User: This site on a nitroreductase from a Clostridiaceae bacterium sets arginine-rich loops beside greasy helical surfaces, so a minibinder faces both charge and grease.

The target sequence is MNETIKTILARRSVRAYKDKPVEADKIDLLLECALAAPTGRNVQPWFFSVVNSRDLLNRISAANKQIMSESADPMAKQAASDPNFDSFRGAPLVIIVSGRRDASMAAADCANAVENMAIAACSLGLGTCYLAGFKPALLAPGGKALLKELQIPEGYDPLYGLAIGYTNEDPGERPARDRTVIAKIN

The starting binder is NDNPDGYEDPGEWAGNVIYTALLIKRYIAEHGTTDEEEIFAALYAISGVSEKTFRRVYRKVMAQ

Predicted structure:
Amino acid sequence: MNETIKTILARRSVRAYKDKPVEADKIDLLLECALAAPTGRNVQPWFFSVVNSRDLLNRISAANKQIMSESADPMAKQAASDPNFDSFRGAPLVIIVSGRRDASMAAADCANAVENMAIAACSLGLGTCYLAGFKPALLAPGGKALLKELQIPEGYDPLYGLAIGYTNEDPGERPARDRTVIAKIN
Amino acid sequence: NDNPDGYEDPGEWAGNVIYTALLIKRYIAEHGTTDEEEIFAALYAISGVSEKTFRRVYRKVMAQ
């Protein structure tokens, strides 16, 4: 089994990270891998906010926690009641990927870029976690200031985030996969 | 976030539900329509929730 396949099969969602920062050359490699993902008609309907700032991450998470605490949804209130609530899992680095609103393939194209980064990060000795739950803070009232700090252009919406850092947990064995969804046609 | 390794995270799920409601409200305000199928077609792919959840959230928004 070659190193590419080993890396794809080894990738796990990591939700606890060391404080150690991610090195700039590794960040650059992750971004090169993201930009290498295919896009529909080469539209490249993405924007990458590379967030090394724990202050900014904490402010987005706090705004999101507040929104959840005020929600009528019991699951949101329960999540917000956790004293360890952090939309970004304590990661030292988060890359937020935003999609162009009028591009029909933006969600798929951005998802491909995020997965490229997750696999590349794994090959570089980094853990990751694919995120979306932070987004209410960016769309709710007051979110325009946060979008400005993230430098997200007009006409783009945040779609996904990737928490990135040196792993501080053992995620354990991969859950079993349902193979009944595979039909081989001859 | 769908938790690609299968572990359910209530904060991620709740975030997607709240985000979906905000997307629907913004779409209605910007386009002046409440057509469920138009809104679903425009927003479902970026919502991060199941079709069942999306339509439940839509109905809750319309009931406000």

Expert: Every complex discussed here is modelled, and every binding outcome is predicted rather than measured. Each round mutates the reference, the best design so far. Mutated residues belong to the binder, and their contact partners to the target.

User: Will Pro4→Asp with Asp5→Asn let the binder engage the target more strongly?

Expert: Yes, more strongly in the prediction. Neither N-terminal loop residue had a steady contact. Asp4 now forms salt bridges with target Arg11 and Arg12 and hydrogen bonds with Ser13, while Asn5 stays unengaged. A carboxylate among arginines is the likely benefit, and both mutations enter the reference.

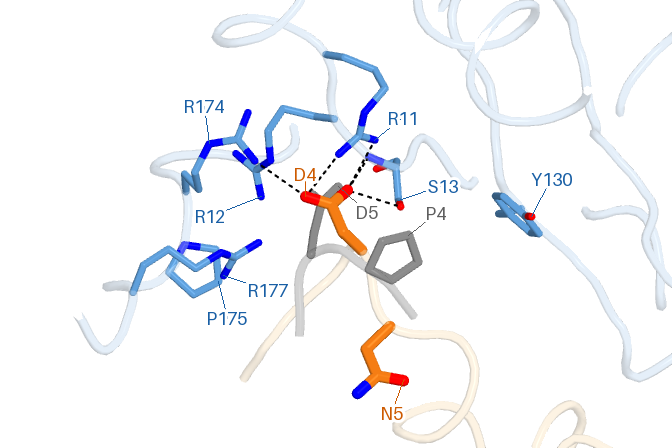
Pro4→Asp and Asp5→Asn near target Arg11, Arg12 and Ser13, with old side chains gray, new ones orange and target residues blue. Each close-up shows one of several predicted models, with close polar atoms joined by dashes; a bond that most other predictions lack is treated as absent in the text.

User: If we make Asn5→Glu and Ile18→Lys, do we lose affinity?

Expert: Yes, predicted affinity falls sharply, and no reliable pose emerges. Asn5 had no steady partner, but Ile18, in the first helix, rested against target Ile67, Met68 and Pro136. A charge probably suits that greasy patch poorly.

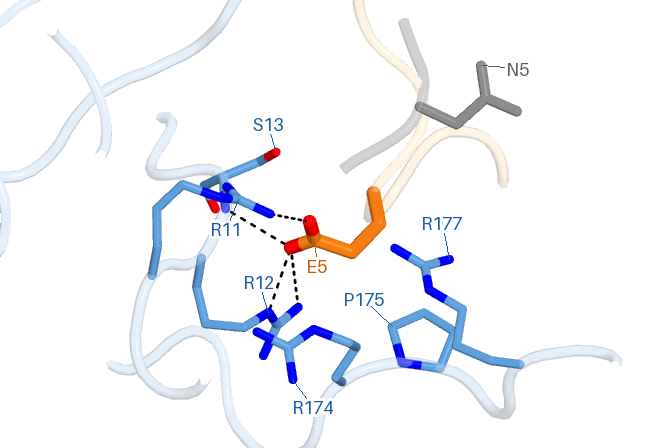
Asn5→Glu near target Arg11, Arg12 and Arg177.

User: Describe the change in predicted affinity from Asp9→Leu with Glu12→Lys.

Expert: Predicted affinity falls steeply, with no trustworthy pose. Loop residue Asp9 paired with target Arg89. Glu12, in the first helix, lay against Leu131 and Ala132 and hydrogen-bonded to the backbone of Ala132 and Gly133. Neither replacement can accept hydrogen bonds as a carboxylate does.

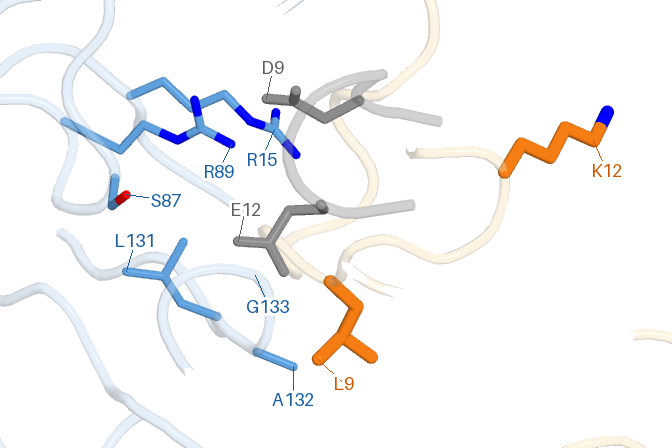
Asp9→Leu and Glu12→Lys, laid onto the earlier pose, near target Arg89, Ala132 and Gly133.

User: Does the variant with Leu22→Phe and Arg26→Ala bind more tightly or more loosely than the reference?

Expert: Far more loosely, by prediction, and its placement is uncertain. Further along the first helix, Leu22 nestled against target Pro136, Leu139 and Ala140. Arg26 touched Leu139 and paired with Asp157, despite the like charge of nearby Arg101. Phenylalanine may be too bulky, and alanine cannot form the salt bridge.

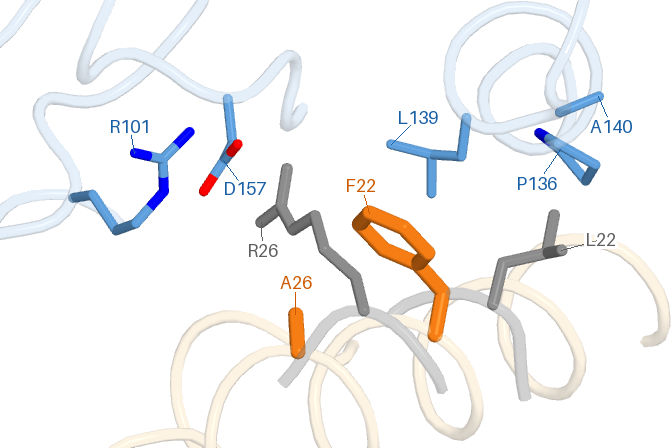
Leu22→Phe and Arg26→Ala near target Pro136, Leu139 and Asp157.

User: Do Pro10→Val, Glu12→Asn and Ala14→Gly improve binding?

Expert: No, predicted binding declines greatly as the pose shifts. Val10 finds target Gly133 and Pro136, where proline made only glancing contacts elsewhere. But Asn12 loses the backbone hydrogen bonds, and Gly14 gives up alanine's packing on Met75 and Ala76. New contacts, including binder Glu8 with target Arg15, apparently cannot compensate.

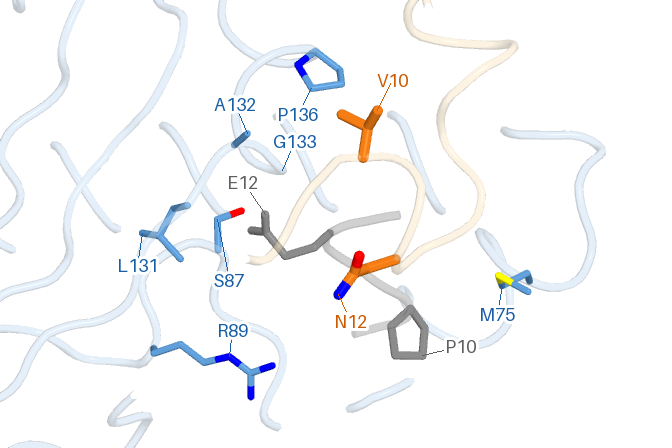
Pro10→Val and Glu12→Asn near target Met75, Ala132, Gly133 and Pro136.

User: Would dropping the variant with Gly15→Ala, Ile18→Glu and Tyr19→Gly mean missing a better binder?

Expert: No, its predicted binding declines. Ala15 adds packing on target Met68, Gly133 and Pro136, and Glu18 hydrogen-bonds to Ser71, but leaves Ile67 and Met68. Gly19 forfeits tyrosine's packing on Lys135, Pro136 and Leu139 and its hydrogen bond to the Pro158 backbone. The lost hydrophobic cover probably outweighs the gains.

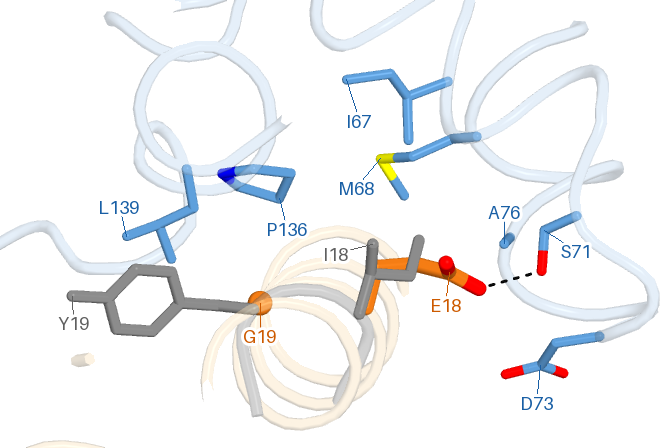
Ile18→Glu and Tyr19→Gly near target Ile67, Met68, Ser71 and Pro136.

User: Will Ala14→Leu with Arg26→Asn strengthen engagement?

Expert: No, predicted engagement is much weaker, without a dependable pose. Leucine may crowd target Met75 and Ala76, where alanine fitted, and asparagine cannot keep the salt bridge to Asp157. Either could be responsible.

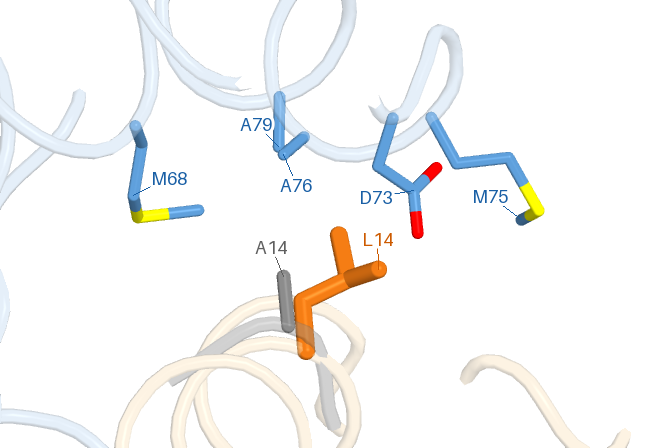
Ala14→Leu near target Met68, Met75 and Ala76.

User: If we make Asp2→Asn, Val17→Phe and Ile46→Val, do we lose affinity?

Expert: Yes, predicted affinity drops sharply. Asn2 loses the salt bridge to target Arg177. Phe17 only brushes Asp73, as valine did, and Val46, in the second helix, still meets Leu159. Binder Ala14 also leaves target Met75. The missing charge is a plausible cause, though not an isolated one.

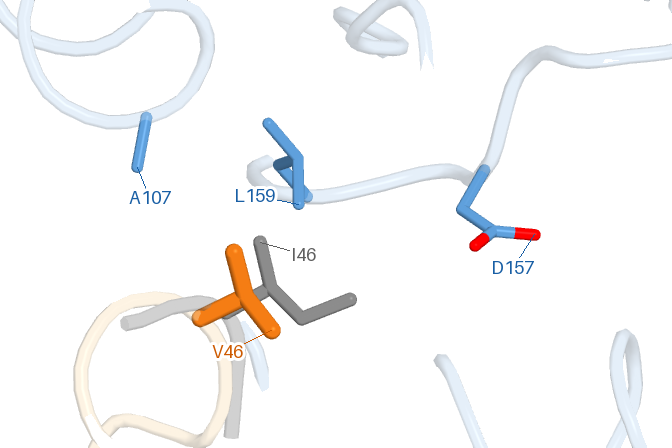
Ile46→Val near target Ala107, Asp157 and Leu159.

User: What happens to predicted affinity with Glu12→Arg, Ala14→Leu and Arg26→Tyr?

Expert: Predicted affinity falls a long way, and the complex has no convincing pose. The mutations reverse the charge beside the target's Ala132 and Gly133 backbone, add bulk against Met75, and remove Asp157's partner. Their effects cannot be separated.

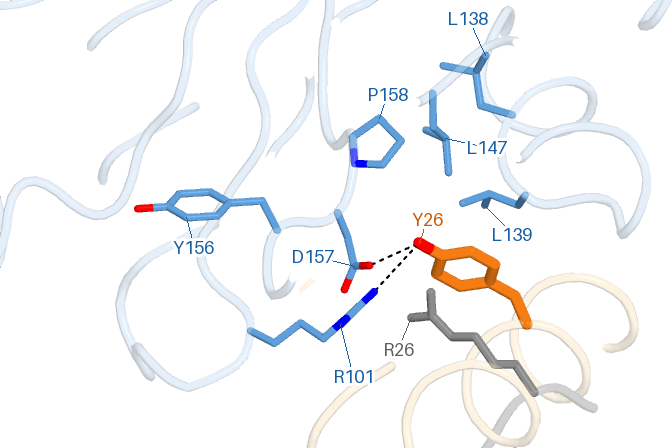
Arg26→Tyr near target Arg101, Leu139 and Asp157.

User: With Asn3→Asp, Tyr19→Trp and Arg56→Lys, is binding tighter or looser?

Expert: Tighter than the reference, the prediction says. Asn3 only grazed the arginine-rich loops, whereas Asp3 forms a salt bridge with target Arg15. Trp19 gives up the hydrogen bond to Pro158 but keeps tyrosine's packing and extends it over Asp157 and Pro158. Position 56, in the third helix, has no steady contact either way. The added charge and broader ring may both help, and all three mutations carry forward.

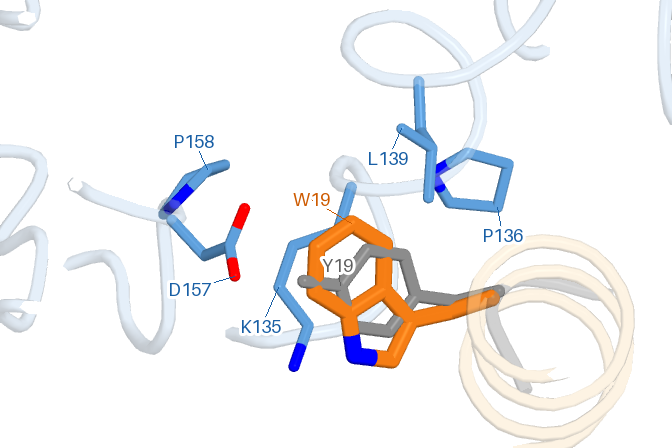
Tyr19→Trp near target Lys135, Pro136, Leu139, Asp157 and Pro158.

User: Against this new reference, do Asn1→Asp and Glu12→Arg improve binding?

Expert: No, predicted binding declines heavily. Asn1 lay against target Tyr130, while Asp1 just grazes Arg15. Arg12 on the binder finds no steady partner, and its Asp9 loses target Arg89. Glutamate probably suits this stretch of backbone because it can accept hydrogen bonds from amide groups.

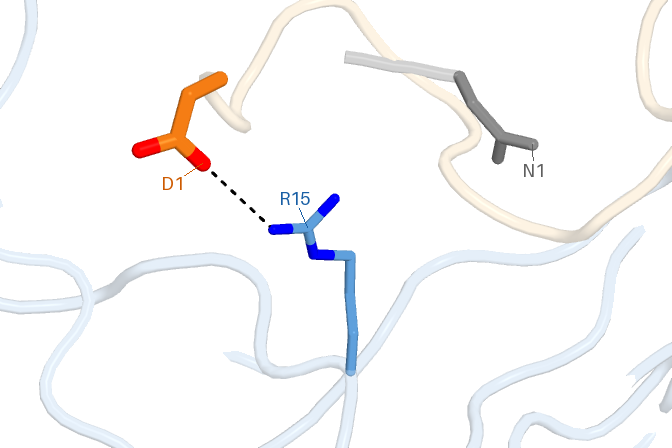
Asn1→Asp near target Arg15, with the old binder laid onto the new pose.

User: Would dropping the variant with Trp13→Arg, Trp19→Tyr and Ile46→Met mean missing a better binder?

Expert: No, it is predicted to bind worse. The binder's new Arg13 keeps target Met75 but loses tryptophan's contact with Asp73. Tyr19 regains its hydrogen bond but covers less surface, while Met46 adds Asp157 to its Leu159 contact. This fits a preference for broad rings in the first helix, without establishing it.

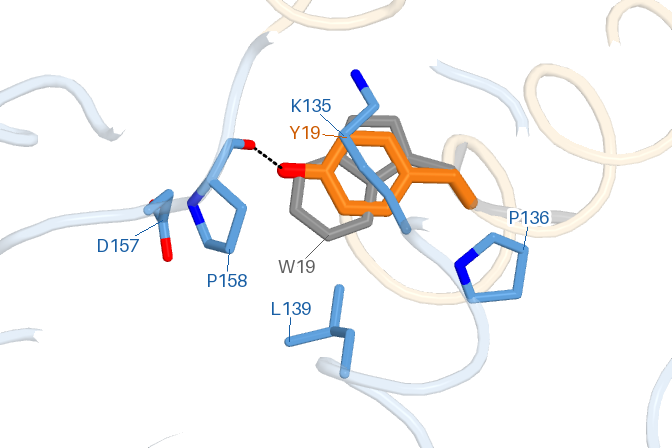
Trp19→Tyr near target Pro136, Leu139, Asp157 and Pro158.

User: Will Asp9→Asn, Glu12→Leu and Leu23→Arg make engagement stronger?

Expert: No, far weaker in the prediction, with no settled pose. The carboxylates facing target Arg89 and the Ala132 and Gly133 backbone are both gone. Position 23, in the first helix, also brings a charge to where leucine touched Leu139.

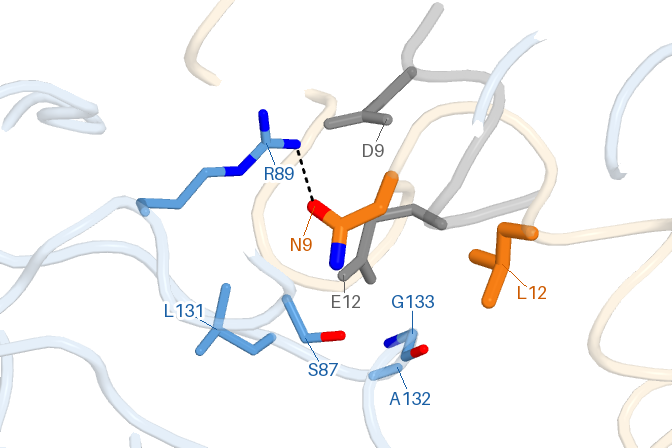
Asp9→Asn and Glu12→Leu near target Arg89, Ala132 and Gly133.

User: If we make Asn1→Trp and Gly15→Tyr, do we lose affinity?

Expert: Yes, predicted affinity falls. Trp1 keeps target Tyr130 and adds Tyr160 and backbone hydrogen bonds. Tyr15 presses on Ala132, Gly133 and Pro136, where glycine made little contact. However, binder Glu12 loses Leu131 and its hydrogen bond to Ala132. The added bulk may dislodge a more valuable interaction.

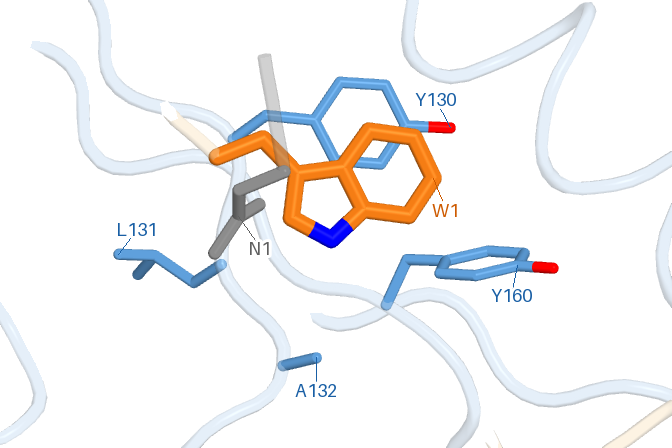
Asn1→Trp near target Tyr130 and Tyr160.

User: How does predicted affinity respond to Asp4→Tyr with Asp9→Glu?

Expert: Predicted affinity falls steeply, and the pose moves. In the reference, Asp4 pairs with target Arg11, Arg12 and Arg174, but Tyr4 merely brushes Ser13. Glu9 keeps its charge yet loses Arg89. Losing the loop's anchor may explain why both binder tryptophans also shed contacts.

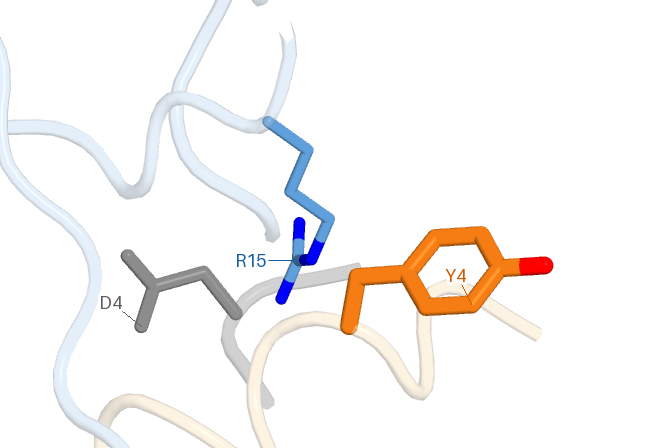
Asp4→Tyr near target Arg15, with the old binder laid onto the new pose.

User: Do Asp2→Ser and Leu22→Ala give tighter or looser binding?

Expert: Much looser, as modelled. Ser2 trades the salt bridge with target Arg177 for a backbone hydrogen bond to Ser13. Ala22 keeps Leu139 but no longer reaches Pro136 or Ala140, and binder Trp19 also leaves Pro136. Both ends of the interface appear to loosen.

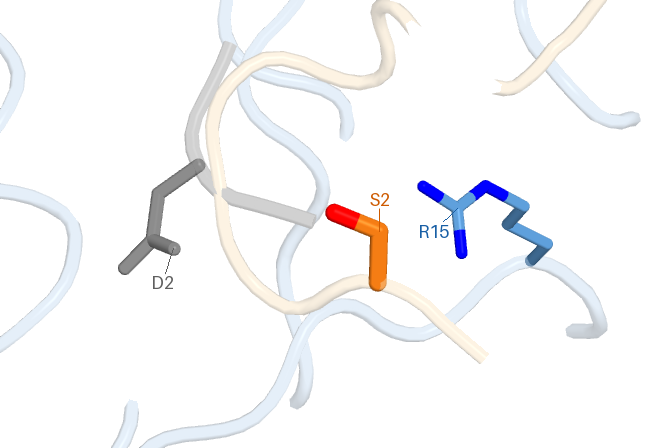
Asp2→Ser near target Arg15, with the old binder laid onto the new pose.

User: Do Asp4→Glu and Leu22→Thr improve binding over the reference?

Expert: No, predicted binding declines greatly. Glu4 preserves aspartate's salt bridges and its hydrogen bond to target Ser13. Thr22, shorter and more polar than leucine, loses Pro136 and Ala140, and binder Ala14, Trp19 and Leu23 each lose packing. That points toward position 22, though glutamate's extra length could also displace the helix.

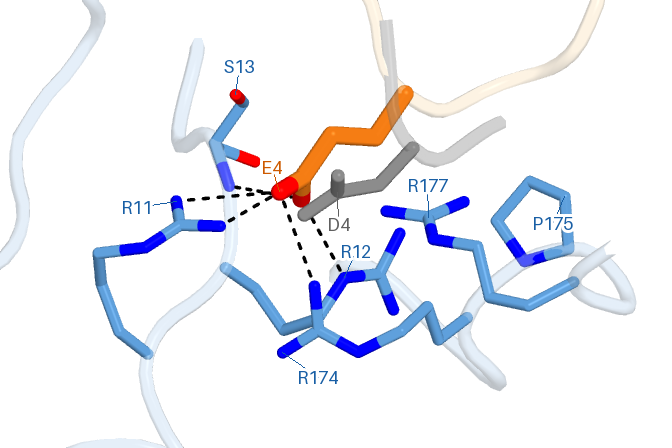
Asp4→Glu near target Arg11, Arg12, Ser13 and Arg174.

User: Which design is best overall, and what does this target want?

Expert: The best carries Asn3→Asp, Pro4→Asp, Asp5→Asn, Tyr19→Trp and Arg56→Lys. It is predicted to bind far better than the start, with a confidently modelled interface.

Its sequence is NDDDNGYEDPGEWAGNVIWTALLIKRYIAEHGTTDEEEIFAALYAISGVSEKTFRKVYRKVMAQ

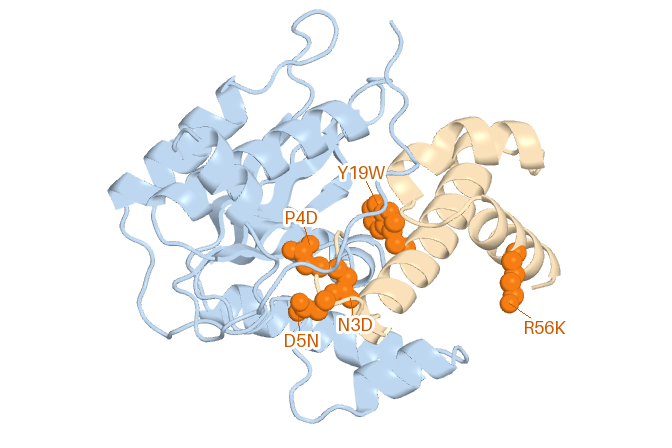
The whole final complex, with the target pale blue, the binder pale orange and side chains that differ from the start as orange spheres.

The predictions favor an acidic binder loop: Asp2 facing target Arg177, Asp3 facing Arg15, Asp4 among Arg11, Arg12 and Arg174, and Asp9 facing Arg89. They also favor Glu12 against the target's Ala132 and Gly133 backbone.

Along the first helix, they favor fitted hydrophobic side chains: Trp13 and a small Ala14 on target Met75, Ile18 on Ile67 and Met68, and Trp19, Leu22 and Leu23 around Leu139. Binder Arg26 pairs with target Asp157, and Ile46 covers Leu159.

They disfavor removing those carboxylates, charging positions 18 or 23, resizing 14 or 22, and enlarging Gly15. Because mutations always came in groups, each preference is an inference.